# Fitting a nanobody to a DUF4926 domain

The surface this nanobody covers is mostly strand, with exposed backbone, hydrophobic side chains and loops alongside. It belongs to a bacterial DUF4926 domain-containing protein.

Target: MELPCDVLLHNSLIGLKGTAGTLVRINEAGYYEVDLTFGDKTHRVMLPIADTVVIEREPQPAGIEADFEIER

Starting nanobody: QLQLVESGGGLVQAGGSLRLSCTASGRTFAMGWFRQGPGKEREFVASIIWGDDHHYYADSVKGRFTISRDNAKNTLYLQMNSLKSEDTAVYYCAKLTFVIVDFPYDNAKAVDVWGKGTRVTVSS

Predicted complex (target, then binder):
């Protein structure tokens, strides 16, 4: 996948349930670097890969079609 | 029941230095230091991502405190220099399940395991 990209995040340990964000980097030390929006502010958050499911979102043309693939 | 154990607290005069230590067990993603002054809420001091040594500080301690780790000893450190009376608090070591980089005040929400605390008193 090309980065940065829009994603949905799932991590039940911290309450992320299909939460929208931007994946900025996959760090070799074992974490995702993501931008998450809370209210009207975006925060840079480091999430452990082992506990986080990332679903890539493709940019969508007008007329709505959502394709989700879980990268292996 | 896992618990983190801090050490290195004590009485020190303003302008002085202390180094706190915390020995962790098991795998860790990130760790941090928090503190609670008398009658105050617990506040963030510093955090570090274990794997790549990324670290973050509260504005009130930047330039004076340094967080570090020793992988061989599985030990977290906080070097506190230029101590002020406002630094008087119980300092807690913590394991973090995630890290918020640009709003570190909320990192208390990420804590999985708290240590039992070590007391630091800075006299003027």
């Amino acid at each position: 996948m090309e980065l940065p990209c829009d994603v949905l995040l799932h991590n039940s340990l911290i309450g992320l349930k299909g939460t929208a964000g931007t994946l900025v980097r996959i760090n070799e030390a074992g974490y995702y670097e993501v931008d998450l929006t809370f209210g009207d502010k975006t925060h840079r958050v480091m999430l452990p890969i082992a506990d986080t499911v990332v679903i890539e979102r493709e940019p969508q043309p007008a007329g709505i079609e959502a394709d989700f693939e879980i990268e292996r | 029941q896992l618990q983190l154990v801090e050490s290195g607290g004590g009485l020190v005069q303003a302008g002085g230095s202390l180094r706190l230590s915390c020995t962790a067990s098991g795998r860790t993603f990130a760790m941090g230091w928090f503190r609670q002054g008398p009658g105050k809420e617990r506040e963030f001091v510093a955090s570090i991502i274990w794997g790549d040594d990324h670290h973050y500080y509260a504005d009130s301690v930047k330039g004076r405190f340094t967080i570090s780790r020793d992988n061989a000893k599985n030990t977290l450190y906080l070097q506190m220099n230029s101590l002020k009376s406002e630094d008087t608090a119980v300092y807690y070591c913590a394991k973090l399940t995630f890290v918020i980089v640009d709003f570190p005040y909320d990192n208390a929400k990420a804590v999985d395991v708290w240590g039992k605390g070590t007391r630091v008193t800075v006299s003027s």

All structures and binding outcomes here are computer predictions, not measurements. Numbering runs sequentially along each chain, without an antibody scheme. Replacements are always in the binder, and each design is built on and compared with the working design, the best so far.

## Around target Tyr31 and Met46

Binder Phe29 rests against target Tyr31, Met46 and Pro48. What does Phe29Leu do?

Prediction: It ranks worse, and the binder can no longer be placed reliably. Leucine is hydrophobic too, but probably cannot cover this patch as a flat ring does.

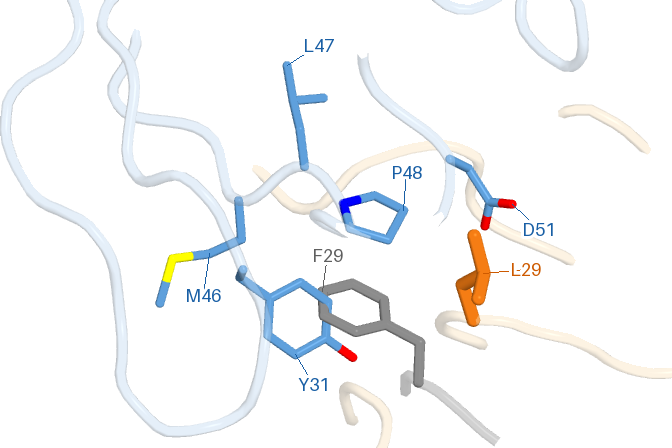
Phe29Leu near target Tyr31, Met46 and Pro48, with the old side chain gray, the new one orange and target residues blue. The close-ups each come from a single predicted structure, whose polar contacts are dashed; the text goes by what most predictions agree on, which may be fewer bonds.

Binder His54 hydrogen-bonds to target Tyr31, which Phe29 also touches. How does Phe29Ile + His54Met fare?

Prediction: The pair comes out behind, with no dependable pose. Losing the ring, the hydrogen bond or both could be responsible.

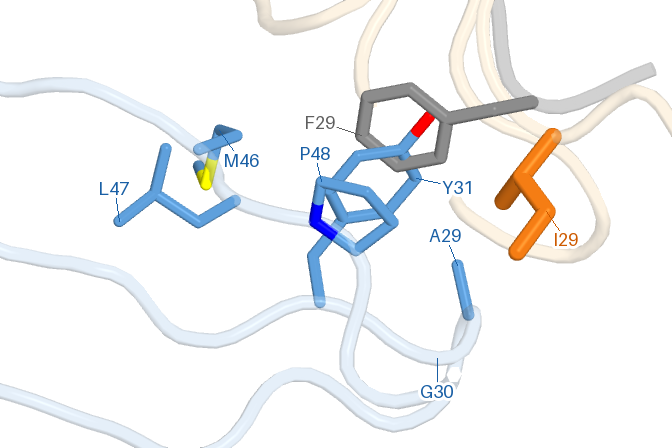
Phe29Ile near target Tyr31, Met46 and Pro48.

Binder Asp52 hydrogen-bonds to target Asn27 and Tyr31 and lies against Ala29 and Tyr31. What about Phe29Leu + Asp52Trp?

Prediction: This ranks worse, and its placement is uncertain. Tryptophan does not rescue the leucine replacement.

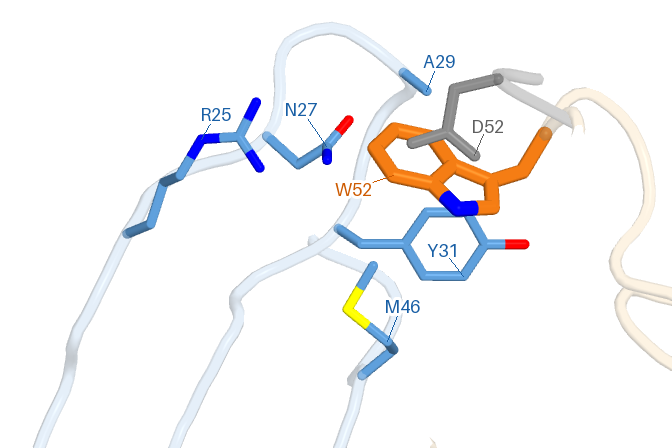
Asp52Trp near target Asn27, Ala29 and Tyr31.

Binder Val99 touches target Met46, as Phe29 does, and pairs with its backbone. Where does Phe29Tyr + Val99Trp land?

Prediction: Behind the working design, without a trustworthy pose. Both side chains grow, so crowding near target Met46 is plausible, though neither is tested alone.

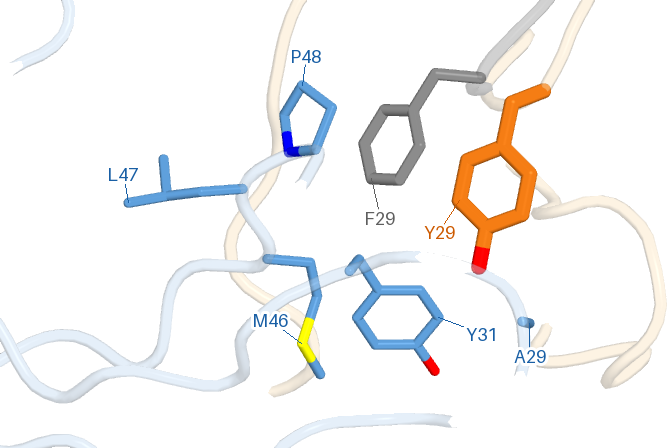
Phe29Tyr, laid onto the earlier design's pose, near target Tyr31, Met46 and Pro48.

## Target Ala29 and the strand surface

Binder Gly51 grazes target Ala29, beside Asp52 and its bonds to target Asn27 and Tyr31. What follows from Gly51His + Asp52Ile?

Prediction: The ranking is about level, so the starting design stays. His51 finds no steady partner, while Ile52 still touches target Ala29 and Tyr31. The hydrogen bonds from binder positions 52 and 54 disappear, suggesting they are dispensable.

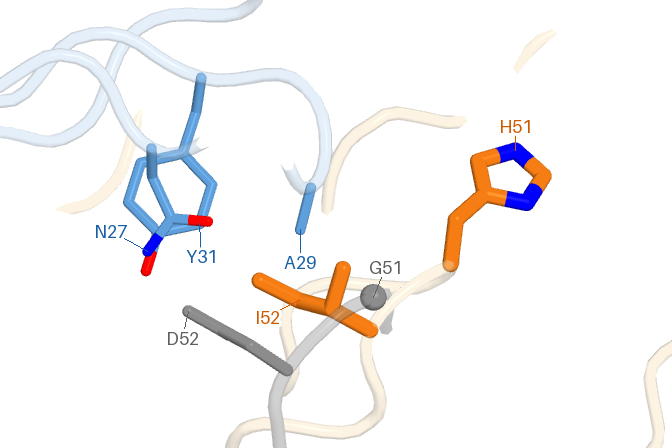
Gly51His + Asp52Ile near target Asn27, Ala29 and Tyr31.

Binder His55, unlike Asp52, has no lasting target contact. How does Asp52Glu + His55Thr compare?

Prediction: It roughly ties and is not kept. Glu52 lies against target Ala29 and Tyr31 without aspartate's hydrogen bonds, and Thr55 remains unengaged. Packing seems sufficient at position 52.

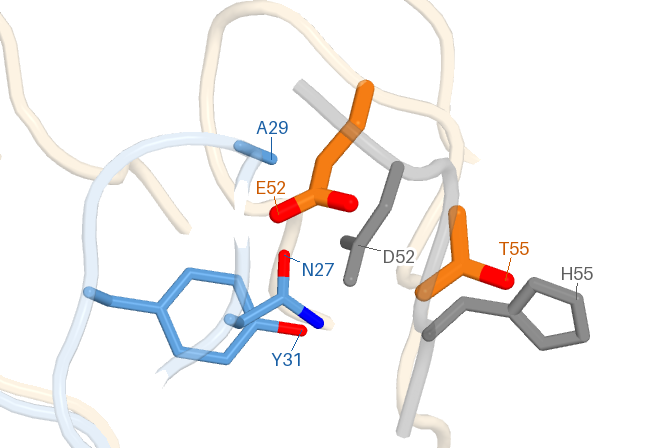
Asp52Glu + His55Thr near target Asn27, Ala29 and Tyr31.

Binder Phe98 meets target Ile14 and Leu47, while binder Phe103 meets target His43. What does Phe98Tyr + Phe103Gln do?

Prediction: The ranking hardly moves, and neither replacement is kept. Tyr98 adds target Val45 to its contacts, Gln103 still touches His43, and binder His54 loses its hydrogen bond. Both replacements may be tolerated, or their effects may cancel.

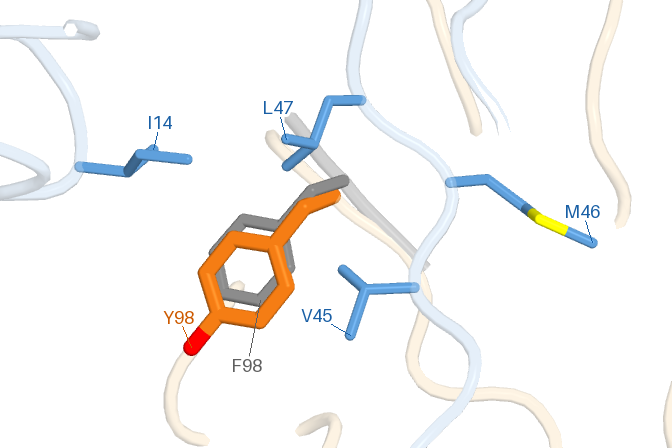
Phe98Tyr near target Ile14, Val45 and Leu47.

Binder Phe29 and Asp52 both contact target Tyr31. What happens with Phe29Arg + Asp52Ser?

Prediction: The design comes out behind, and no reliable pose emerges. A charge probably suits the hydrophobic patch poorly, though serine's share is unknown.

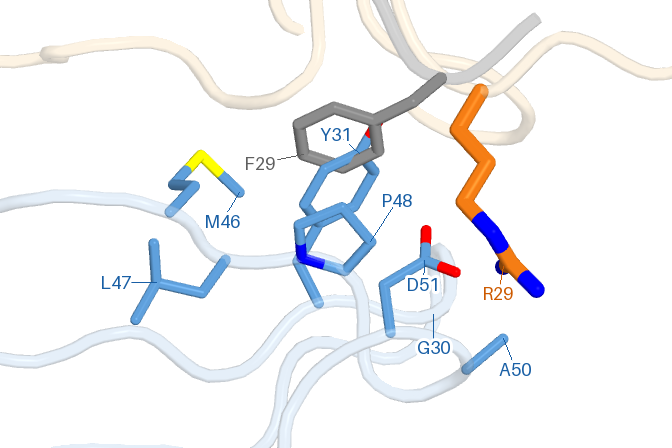
Phe29Arg near target Tyr31, Met46 and Pro48.

## The target's Ile14 loop and neighboring strands

Binder Thr97 only brushes target Ile14 and Pro48. How does Thr97Arg fare?

Prediction: It ranks far better and becomes the working design. Arg97 lies against target Leu13 and Ile14. Both are hydrophobic, so the gain likely reflects the reach of arginine's carbon chain more than its charge.

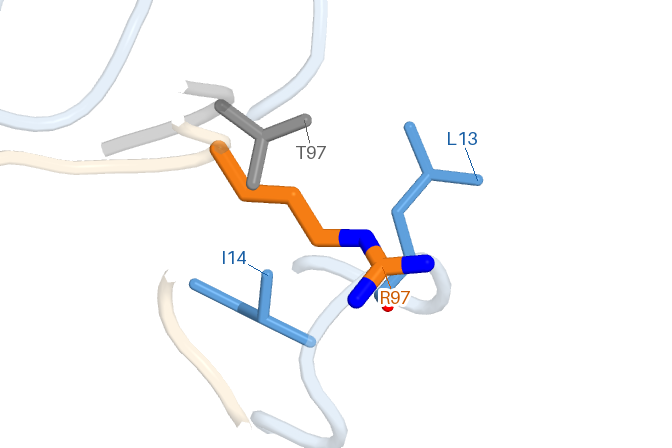
Thr97Arg near target Leu13 and Ile14.

Binder Val99 meets target Met46 through both packing and a backbone hydrogen bond. What about Val99Leu?

Prediction: Leucine comes out behind. Both interactions persist, so the contacts do not explain the result. Valine's preference for an extended backbone may matter.

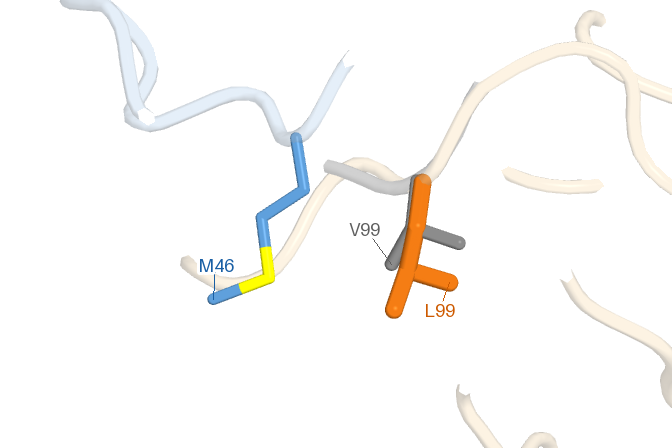
Val99Leu beside target Met46.

Binder Arg27 skims target Ala50 and Asp51, and binder Ile100 sits against target His43. Where does Arg27Lys + Ile100Arg land?

Prediction: It ranks worse. Lys27 has no steady contact, while Arg100 touches target His43 and Val45 and hydrogen-bonds to His43. These contacts offer no clear reason for the drop.

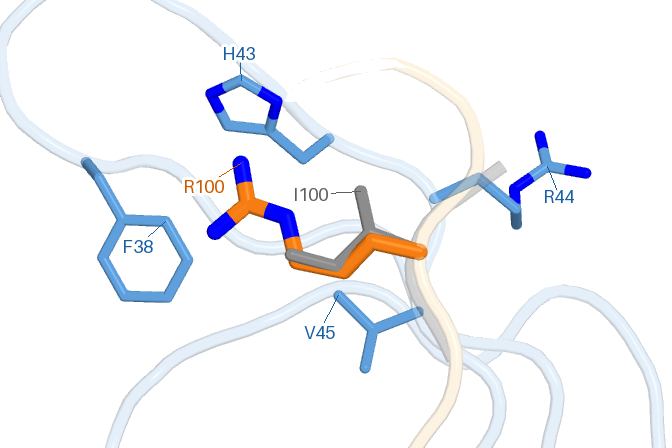
Ile100Arg near target Phe38, His43 and Val45.

Binder Phe29 covers target Tyr31, Met46 and Pro48, and binder Arg97 covers target Leu13 and Ile14. What does Phe29Trp + Arg97Leu do?

Prediction: The pair falls behind. Trp29 keeps the ring's contacts and adds target Leu47, but Leu97 reaches only Ile14. Shorter reach at 97 or excess bulk at 29 could explain it.

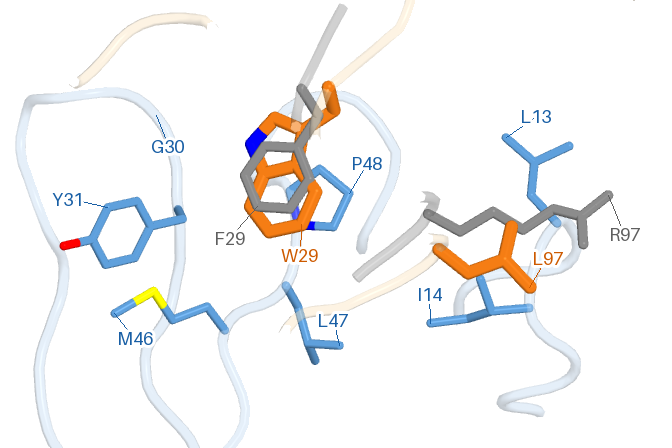
Phe29Trp + Arg97Leu near target Leu13, Ile14, Tyr31 and Met46.

Binder Lys109 lightly touches target Ile14, on the loop that Arg97 covers. How does Arg97Ser + Lys109His compare?

Prediction: It ranks worse. Ser97 merely grazes target Ile14 and Pro48, as threonine did, and His109 has no stable partner. Lost packing on the loop is the likely cause.

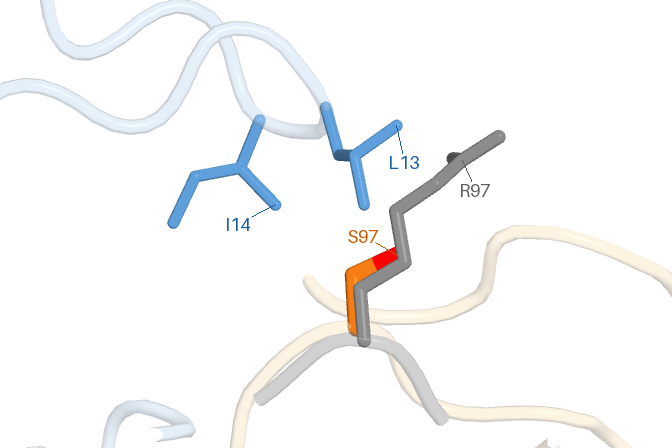
Arg97Ser near target Leu13 and Ile14.

With Arg97 in place, binder Phe29 still rests on target Tyr31, Met46 and Pro48. What happens with Phe29Val?

Prediction: The design comes out far behind and cannot be placed with confidence. Valine is probably too small to fill the ring's space.

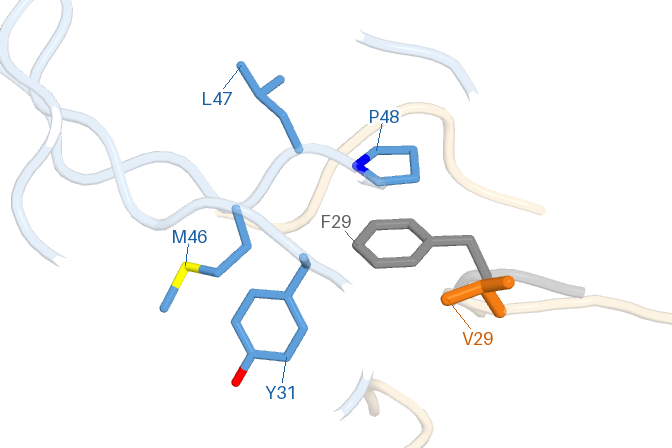
Phe29Val, laid onto the earlier design's pose, near target Tyr31, Met46 and Pro48.

What does Val99Pro do where the binder's valine pairs with target Met46?

Prediction: It ranks far worse. Pro99 retains a backbone bond to Met46 and touches target Ile14 and Val45, but the pose shifts. Binder Phe29 leaves its patch for target Leu13 and Ile14, and binder Trp50 also meets Leu13. Proline, rigid and lacking an amide hydrogen, probably distorts the strand pairing.

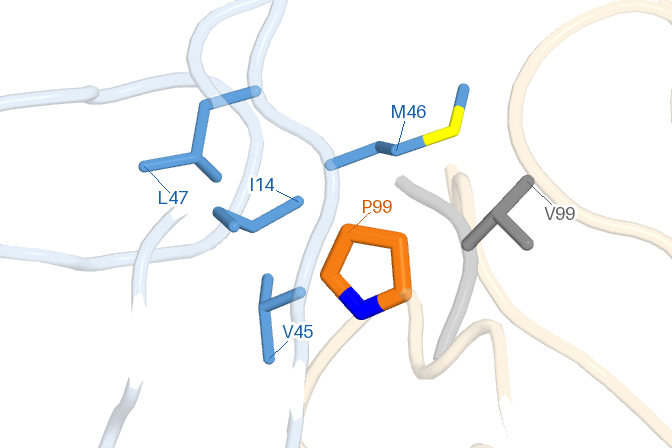
Val99Pro near target Ile14, Val45 and Met46.

## The target loops bordering the site

Binder Gly51 scarcely reaches target Ala29, and binder Tyr105 has no steady contact. How does Gly51Ser + Tyr105Glu fare?

Prediction: It comes out ahead, and both replacements join the working design. Ser51 touches target Ala29 and hydrogen-bonds to its backbone. Glu105 has no steady partner, but binder Asp106 gains a salt bridge to target Lys41 and a hydrogen bond to His43. Binder Phe29 adds target Leu47, while Arg97 lets go of target Leu13. The new polar contacts may explain the gain, though neither replacement is isolated.

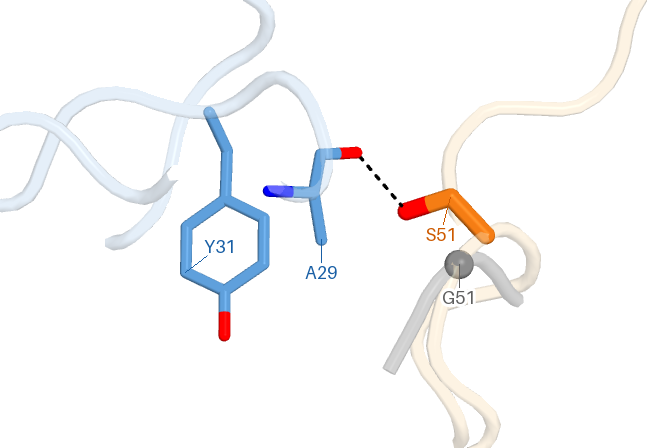
Gly51Ser near target Ala29 and Tyr31.

Binder His54 now lacks a steady contact, while Arg97 touches target Ile14 and hydrogen-bonds to its backbone. What about His54Ser + Arg97Trp?

Prediction: The pair ranks better and is carried forward. Trp97 spans target Leu13 and Ile14, Ser54 brushes target Tyr31, and binder Phe29 loses target Leu47. A broad ring plausibly suits the hydrophobic loop, though serine may contribute.

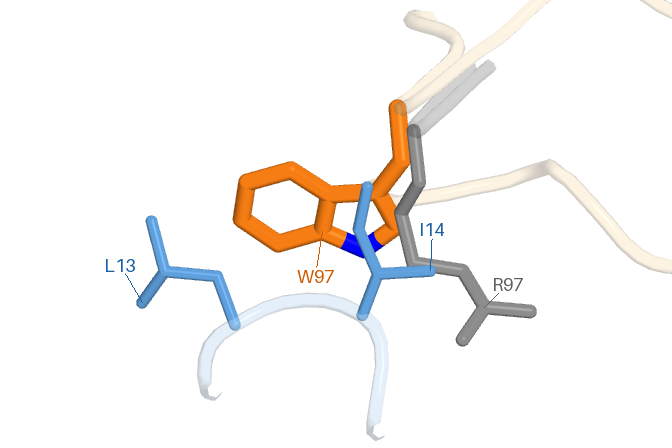
Arg97Trp near target Leu13 and Ile14.

## The whole interface

The best design overall carries Gly51Ser + His54Ser + Thr97Trp + Tyr105Glu. It ranks far better than the start, and its predicted interface is confident.

Final nanobody: QLQLVESGGGLVQAGGSLRLSCTASGRTFAMGWFRQGPGKEREFVASIIWSDDSHYYADSVKGRFTISRDNAKNTLYLQMNSLKSEDTAVYYCAKLWFVIVDFPEDNAKAVDVWGKGTRVTVSS

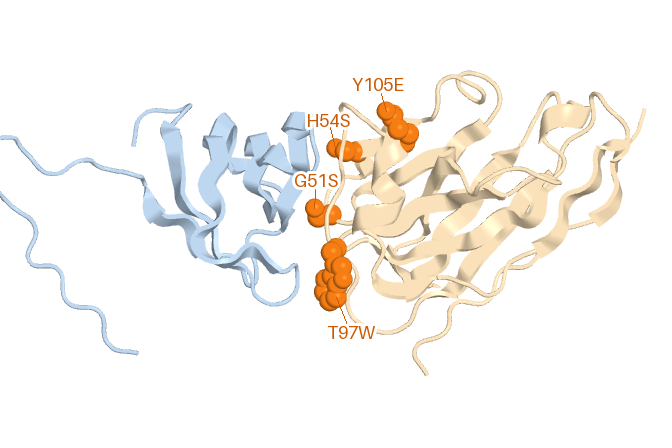
The final complex, with the target pale blue, the binder pale orange and side chains that differ from the start as orange spheres.

The predictions favor a binder strand paired with the target's, joining binder Val99 and Val101 to the backbones of target Met46 and Arg44. Hydrophobic side chains surround it: binder Phe29 and Ile49 on target Tyr31 and Met46, an aromatic residue at 98 on target Ile14, Val45 and Leu47, and Ile100 on target Phe38 and His43. Binder position 97 does best with a long or broad side chain, arginine or tryptophan, against the target's Leu13 and Ile14 loop.

At the margins, the favored design offers Ser51 to the backbone of target Ala29, and its Glu105 and Asp106 both form salt bridges with target Lys41. Binder position 52 appears more forgiving. The predictions argue against giving up Phe29, especially for a smaller side chain, against a short residue at 97, and against leucine or, above all, proline at 99.